A nanobody against a bacterial arsenate reductase family protein

A surface that mixes positive charges with aromatic and aliphatic side chains poses a problem of solvation. Burying its hydrophobic groups is favorable, but covering its charges strips away water that the binder must replace with polar partners. The target here, a bacterial protein of the arsenate reductase family, presents such a surface to a nanobody.

Target sequence: MKVVIFYEKPGCCTNAKQKAALREAGCSVIERDILHNGMSESDLASFFVNLPVEKWFNMSAPQIKNAEINPKTLDAATAMALLMQNPILIRRPLMIISKRKLCGFNQWFVQRLLKTELSAKVPIYCTHLEIETSAIAK

Starting nanobody: QVQLVESGGGLVQSGDSLRLSCTASGRTVGNYVLGWYRQAPGKRRELVADIDDLGDTFYADSVKGRFTISRDNTKDTVYLQMNSLKPEDTAVYYCNAHDYFDNIAYWGKGTQVTVSS

The predicted pose of the binder on its target:
């Protein structure tokens, strides 16, 4: 049984579906609140190894959608300071699977680490249409 | 925008060794999963080995202990050392680079490896 540490936004339906897929695949999922994560800069940075700065960010955050913050123009020090100050900006989920620290949920890579297929296509973000249509059809 | 060029294929005898190389151009691939796939005539393309950006490797059971994957990020190059080759290893070998964050995969054109008895 593989243990997954999963940093989520409480109440996020996408994170809930991602955790459900991991549990269905036989993982033990340990939940952590990303908004109250308690991480130092070095702890947080360890999830971003080999990622361009722009990929550290939750592109759905209001400050990014409103163009108050443009991740493509930030250097690493400025980006880290923003993420430490406002954790809602952090790309979710952060995960630890088999000692590998990950930023974001990529189904192909998760399946590679688990050496198994997940039972369904797992969503990256919530949608009102998904809740309305999927729940009725199934 | 990523081009992959394989080299090192050829005709060898059973028990021989070969080393395949694949060099990426267009972009650096240091944060990609790099790998080798093979396809024999009439068969599906199969994963032989891959190596992620932190050096974690995977091998197909049929090649474990005989093949070794490695990468040199300063050259944007992935290698496959193939030892104790068998006729069953005969295939076209394809280099693959996977940007798993954007979910984009790039493929080389392949290099023929032929192992005779």
């Amino acid at each position: 049984m593989k243990v997954v540490i999963f940093y989520e936004k409480p109440g996020c339906c996408t994170n809930a579906k991602q955790k459900a897929a991991l549990r269905e695949a036989g993982c033990s999922v340990i939940e952590r609140d990303i908004l109250h994560n308690g991480m130092s800069e070095s702890d947080l940075a360890s999830f971003f190894v080999n990622l361009p700065v722009e990929k550290w960010f939750n592109m759905s955050a209001p400050q990014i959608k409103n163009a108050e913050i443009n991740p493509k123009t930030l250097d690493a020090a400025t980006a880290m300071a923003l993420l430490m100050q406002n954790p809602i900006l952090i790309r979710r989920p952060l995960m630890i699977i088999s000692k590998r620290k990950l930023c974001g949920f990529n189904q192909w890579f998760v399946q590679r680490l688990l050496k198994t297929e997940l039972s369904a296509k797992v969503p990256i973000y919530c949608t009102h249409l998904e809740i309305e249509t999927s729940a009725i059809a199934k | 925008q990523v081009q992959l060029v394989e080299s090192g294929g050829g005709l060898v005898q059973s028990g021989d060794s070969l080393r395949l190389s694949c060099t990426a151009s267009g972009r650096t691939v240091g944060n990609y999963v790099l790998g080798w796939y093979r396809q024999a005539p009439g068969k599906r393309r199969e994963l032989v080995a891959d190596i992620d950006d932190l050096g974690d490797t995977f091998y197909a059971d049929s090649v474990k202990g005989r093949f070794t994957i490695s990468r040199d990020n300063t050259k944007d190059t992935v290698y496959l050392q193939m030892n104790s080759l068998k006729p069953e290893d005969t295939a076209v070998y394809y280099c693959n680079a996977h940007d798993y964050f954007d979910n984009i995969a790039y493929w080389g054109k392949g290099t023929q490896v032929t192992v005779s008895s």

Numbering runs sequentially along each chain, without an antibody scheme. The target site comprises F47, K55, W108, F109 and R112 in helices, R100 and C103 in strands, and V49, N50, L51, R91 and N106 in loops. All structures and binding changes come from a model's prediction of each variant's interface, and none is measured. Each candidate is made from, and compared with, the best design so far, called the reference. Edits always refer to the binder.

D52I, in CDR2, amounts to a large downgrade in predicted binding. The aspartate forms salt bridges with target R100 and R112, whereas the isoleucine variant cannot be placed reliably. A hydrocarbon probably leaves these arginines uncompensated. The starting design remains the reference.

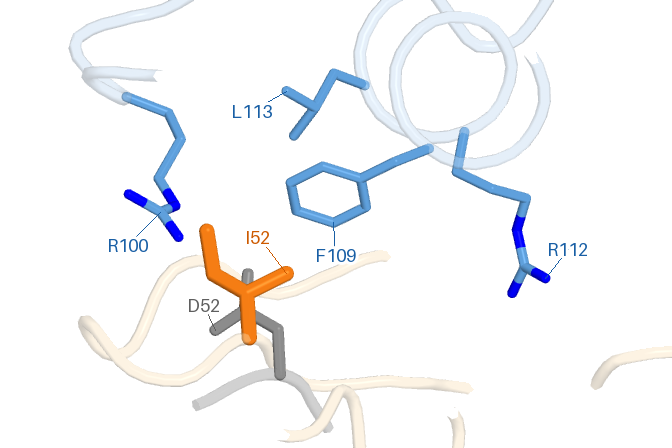
D52I beside target R100, F109, R112 and L113, with the old side chain gray, the new one orange and target residues blue. The close-ups each come from a single predicted structure, whose polar contacts are dashed; the description keeps to bonds found in a majority of the models.

For F58I+H98R, the predicted call is enhanced binding. In CDR2, isoleucine rests against target R112, which the phenylalanine only grazed. In CDR3, arginine takes over the histidine's contact with target W108, plausibly suiting the electron-rich indole. Neither edit is tested alone, so the credit is shared, and this candidate becomes the reference.

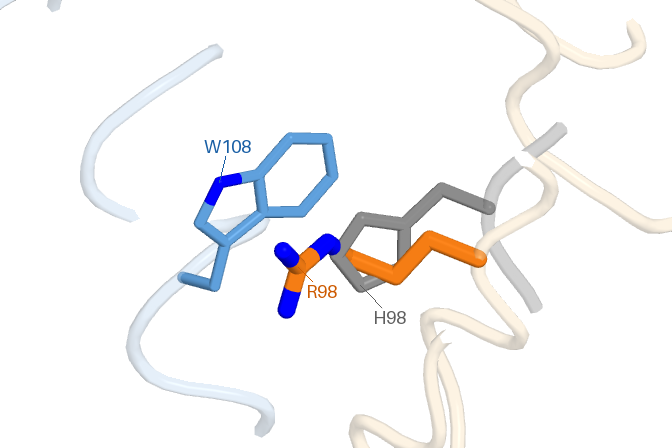
H98R beside target W108.

Adding D56E should leave binding about the same. This CDR2 position keeps its backbone hydrogen bond to target R112, but the longer acid gives up the salt bridge. That pairing therefore seems dispensable, and the reference stands.

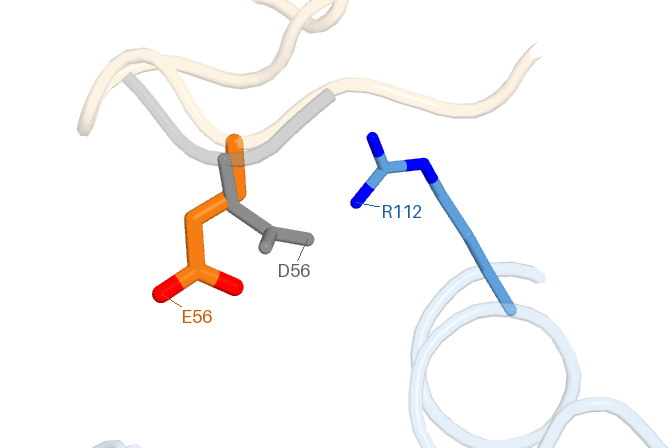
D56E beside target R112.

With L54S+D56R, predicted binding deteriorates sharply. Binder L54 had lain against target R100 and binder D56 had paired with target R112, but no dependable arrangement now emerges. A positive charge facing arginines is a likely liability, although the smaller side chain at 54 may also contribute. Both edits are dropped.

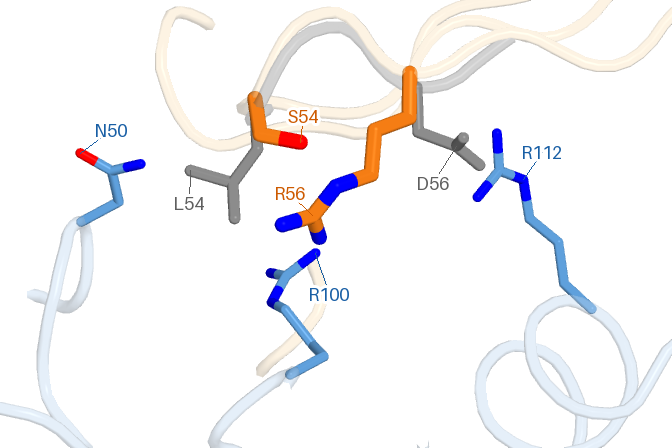
D56R and L54S near target N50, R100 and R112, with the variant laid onto the earlier design's pose.

For the L54Y+F101H candidate, the computed strength of binding persists. Tyrosine covers target R100 as leucine did. In CDR3, histidine trades the phenylalanine's packing against target K55 and R91 for contact with L51 and a backbone hydrogen bond to R91, while binder D53 loses its hydrogen bond to target N50. These changes may offset one another, and the reference is retained.

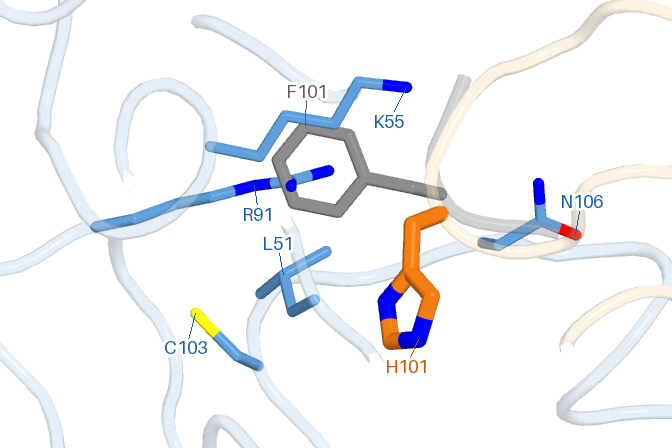
F101H among target L51, K55, R91, C103 and N106.

With R98W+Y100Q in place, the target is predicted to be engaged less well. Tryptophan still meets target W108, and glutamine preserves the backbone hydrogen bond to N106 and the contact with F109. The tyrosine's hydrogen bond to target R100 disappears. The cost could come from that loss, from a polar amide beside F109, or from removing the charge at 98. The pair is set aside.

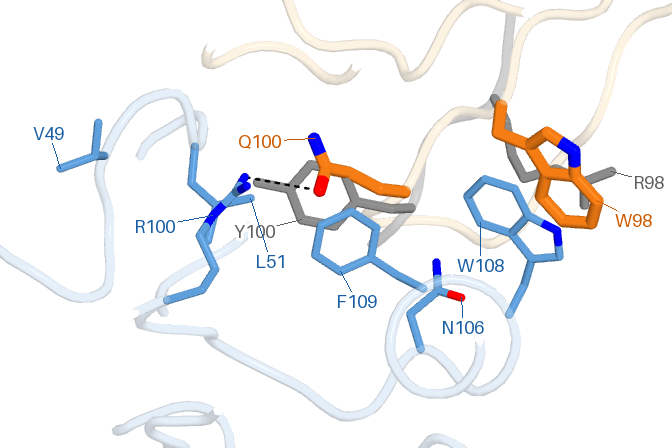
Y100Q and R98W with target V49, L51, R100, N106, W108 and F109.

Y100I registers as an upgrade to predicted binding. Isoleucine also forfeits the hydrogen bond to target R100, so that bond is unlikely to explain the preceding result by itself. It keeps the contacts with target N106 and F109, while binder D99 and D102 gain backbone hydrogen bonds to N106 and binder V33 reaches target R112. Binder D53 loses its hydrogen bond to target N50. A compact hydrophobe may let CDR3 settle more closely, and the edit enters the reference.

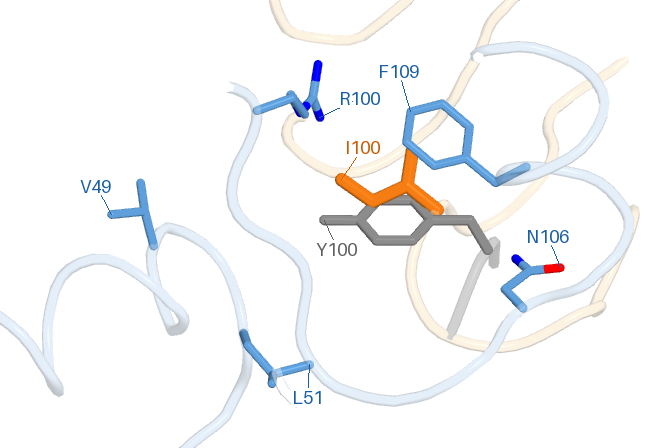
Y100I with target V49, L51, R100, N106 and F109.

The prediction for D53Q is reduced binding. The CDR2 aspartate forms a salt bridge with target R100, whereas neutral glutamine only brushes N50, R100 and F109. Binder V33 and F101 also lose contact with target R112 and C103, respectively. The charge appears to help seat the binder, and D53 stays.

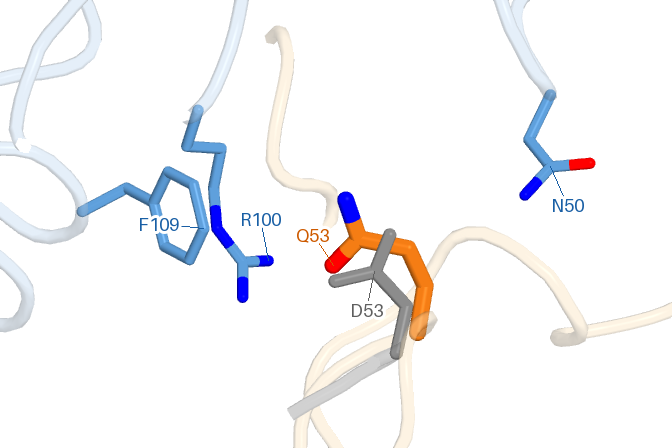
D53Q near target N50, R100 and F109.

Introducing D50E+D52S should make binding far weaker. In the reference, both CDR2 aspartates pair with target R112, and D52 also pairs with R100. The candidate has no credible modelled placement. Losing the charge at 52 could suffice, as D52I suggests, leaving the effect of the longer acid at 50 unresolved. Neither edit is kept.

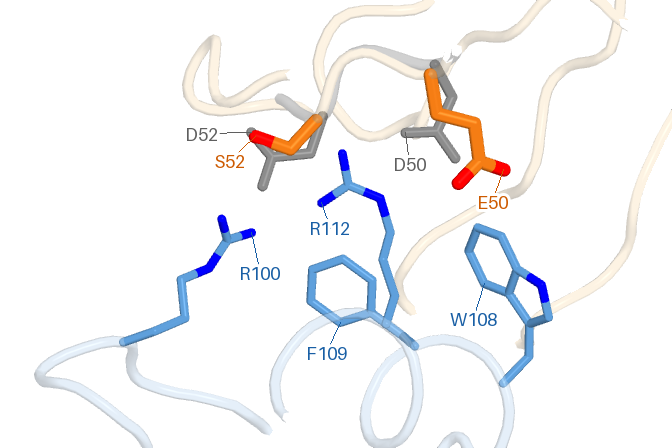
D52S and D50E near target R100, W108, F109 and R112, with the variant laid onto the earlier design's pose.

Under D52N, computed binding deteriorates severely, and the model again cannot settle on a complex. Asparagine nearly matches aspartate in shape but cannot form its salt bridges with target R100 and R112. Together with the isoleucine and serine variants, this points to the negative charge itself as the requirement. D52 is retained.

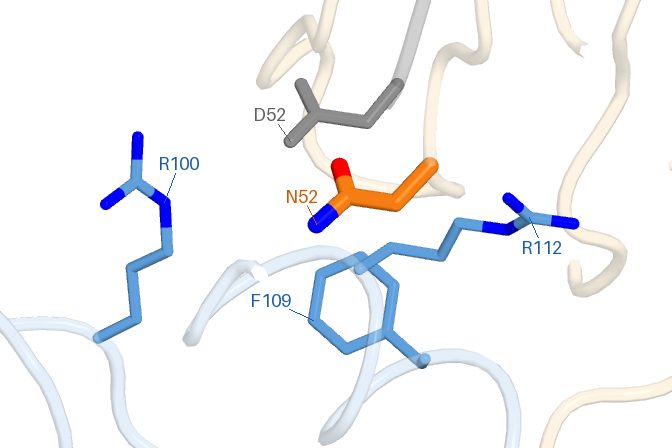
D52N beside target R100, F109 and R112.

For D99Y+A105E, both in CDR3, the predicted strength of binding holds level. Position 99 bonds to target N106 through its backbone, which tyrosine supplies equally well, and position 105 has no consistent target contact before or after. Binder F101 loses contact with target C103 at no evident net cost. The reference is unchanged.

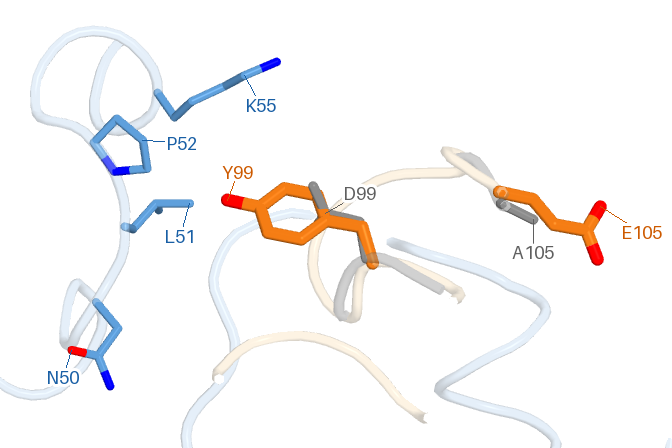
D99Y and A105E with target N50, L51, P52 and K55.

With N31D+N103P in place, the target is engaged better in the model. In CDR1, aspartate adds a hydrogen bond to target N50, which the asparagine in the reference simply lay against. In CDR3, position 103 stays peripheral, skimming target N106 and losing its faint contact with W108. Proline might stiffen the loop, but its contribution cannot be separated from that of the new bond. Both edits join the reference.

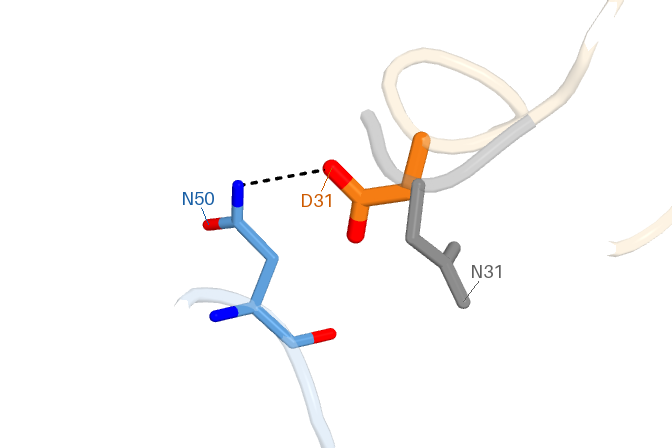
N31D beside target N50.

V33F, in CDR1, represents a large downgrade in expected binding. Phenylalanine touches the same target residues as valine, W108, F109 and R112, while binder D56 loses its salt bridge to R112. Since D56E lost that bridge harmlessly, crowding by the ring is a likelier explanation, though the contacts do not establish it. Valine stays.

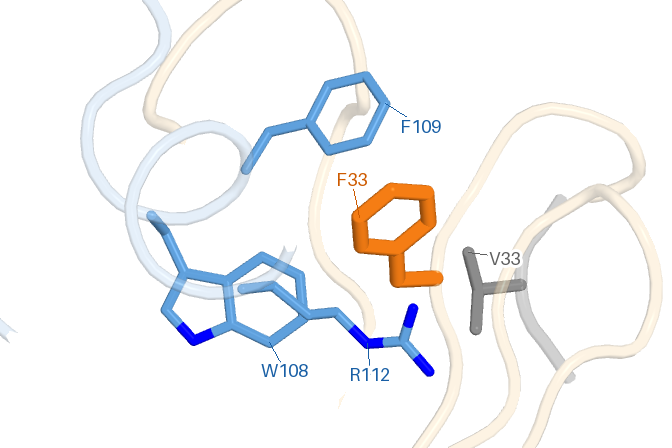
V33F against target W108, F109 and R112.

For I100V+D102S, the predicted call is greatly reduced binding. Valine retains the contacts with target N106 and F109. Serine keeps the backbone hydrogen bond to N106 but loses the aspartate's salt bridges with target K55 and R91. The missing charge is the more visible cause, although a smaller hydrophobe at 100 may add to it. The candidate is discarded.

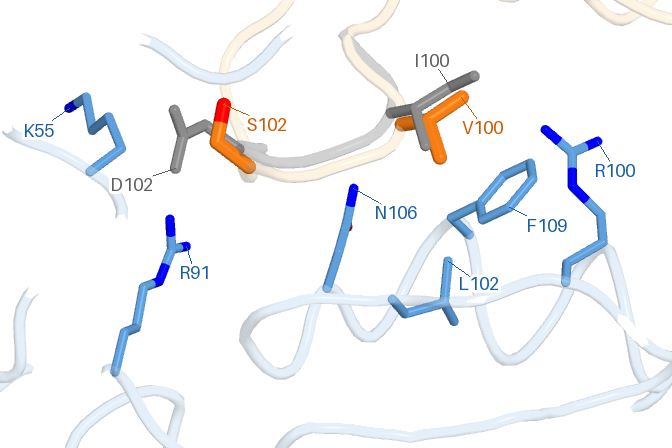
I100V and D102S with target K55, R91, R100, L102, N106 and F109.

Adding D31R+F101M should weaken binding. Arginine hydrogen-bonds to the backbone of target N50, and methionine adds target L102 to the phenylalanine's contacts with L51, C103 and R91. The binder shifts, its D56 pairing with target K115 and its D102 lying against target K55. These added contacts do not explain the decline, which may reflect another positive charge near a basic surface. The reference stands.

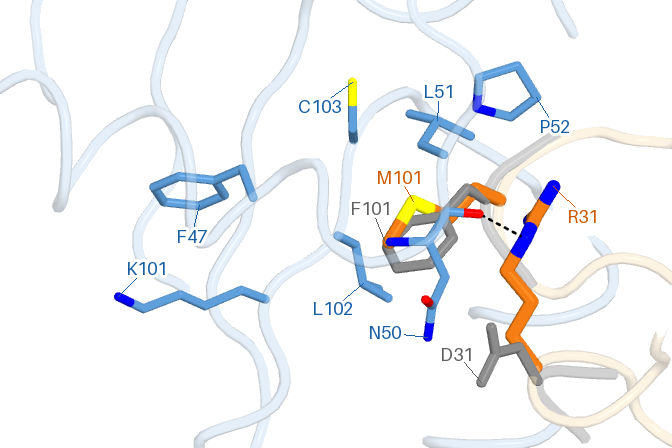
F101M and D31R with target F47, N50, L51, P52, K101, L102 and C103, with the old binder laid onto the new pose.

With D50E+D53N, predicted binding deteriorates steeply. Glutamate keeps the salt bridge to target R112 but no longer packs against it, and asparagine loses the bridge to R100. The binder moves: its D56 switches from target R112 to R100, and its D99 and F101 reach target K55. Neutralizing 53 was already costly, and lengthening 50 may compound the disruption. Neither edit is carried forward.

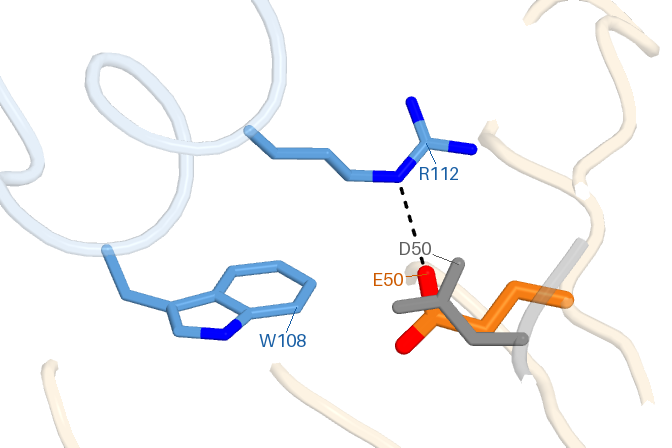
D50E beside target W108 and R112.

For the T57A+F101Y candidate, the computed strength of binding shrinks. CDR2 position 57 hardly reaches target R112 in either form. Tyrosine gains a hydrogen bond to the backbone of target V49 and keeps L51 and R91 but loses C103. Binder D99 gains a salt bridge to target K55, while binder D56 loses its bridge to target R112. Similar losses were tolerated earlier, so the cause is unclear, and the reference is retained.

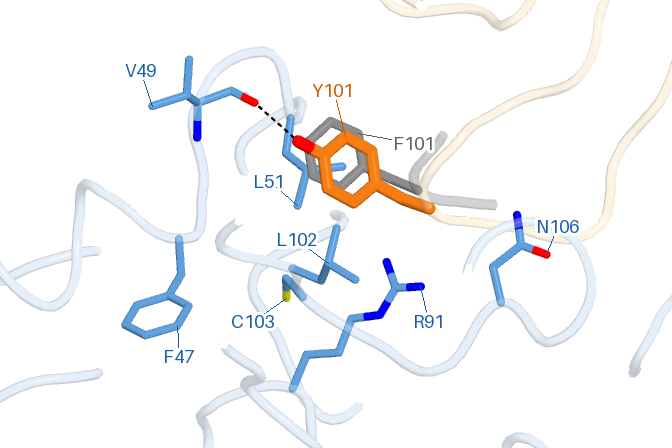
F101Y among target F47, V49, L51, R91, L102, C103 and N106.

The best design overall carries N31D+F58I+H98R+Y100I+N103P. It is predicted to bind far better than the starting nanobody, with a confidently modelled interface.

Final nanobody: QVQLVESGGGLVQSGDSLRLSCTASGRTVGDYVLGWYRQAPGKRRELVADIDDLGDTIYADSVKGRFTISRDNTKDTVYLQMNSLKPEDTAVYYCNARDIFDPIAYWGKGTQVTVSS

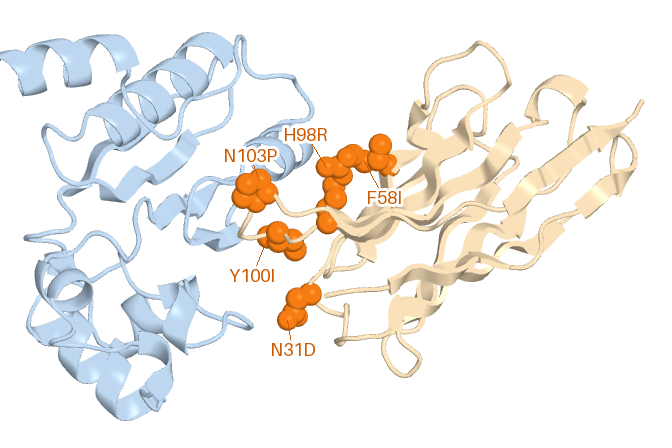
The final complex, with the target pale blue, the binder pale orange and side chains that differ from the start as orange spheres.

The predictions favor a binder that meets this target's positive charges with well-placed aspartates. The clearest requirement is binder D52, between target R100 and R112, supported by D53 at R100. Binder D50 at target R112 and D102 at target K55 and R91 also appear worth preserving, although each is altered only in combination. Binder position 56 accepts either acid.

Against the target's aromatic patch, the model prefers compact hydrophobes, with valine at binder position 33 and isoleucine at 100, while the CDR3 backbone bonds to target N106. Binder F101 suits target L51 and C103, I58 with R98 serves R112 and W108, and D31 with P103 is favored as a pair. The changes to avoid are neutralizing the central aspartates, enlarging position 33 and, more tentatively, placing arginine at 31 or 56.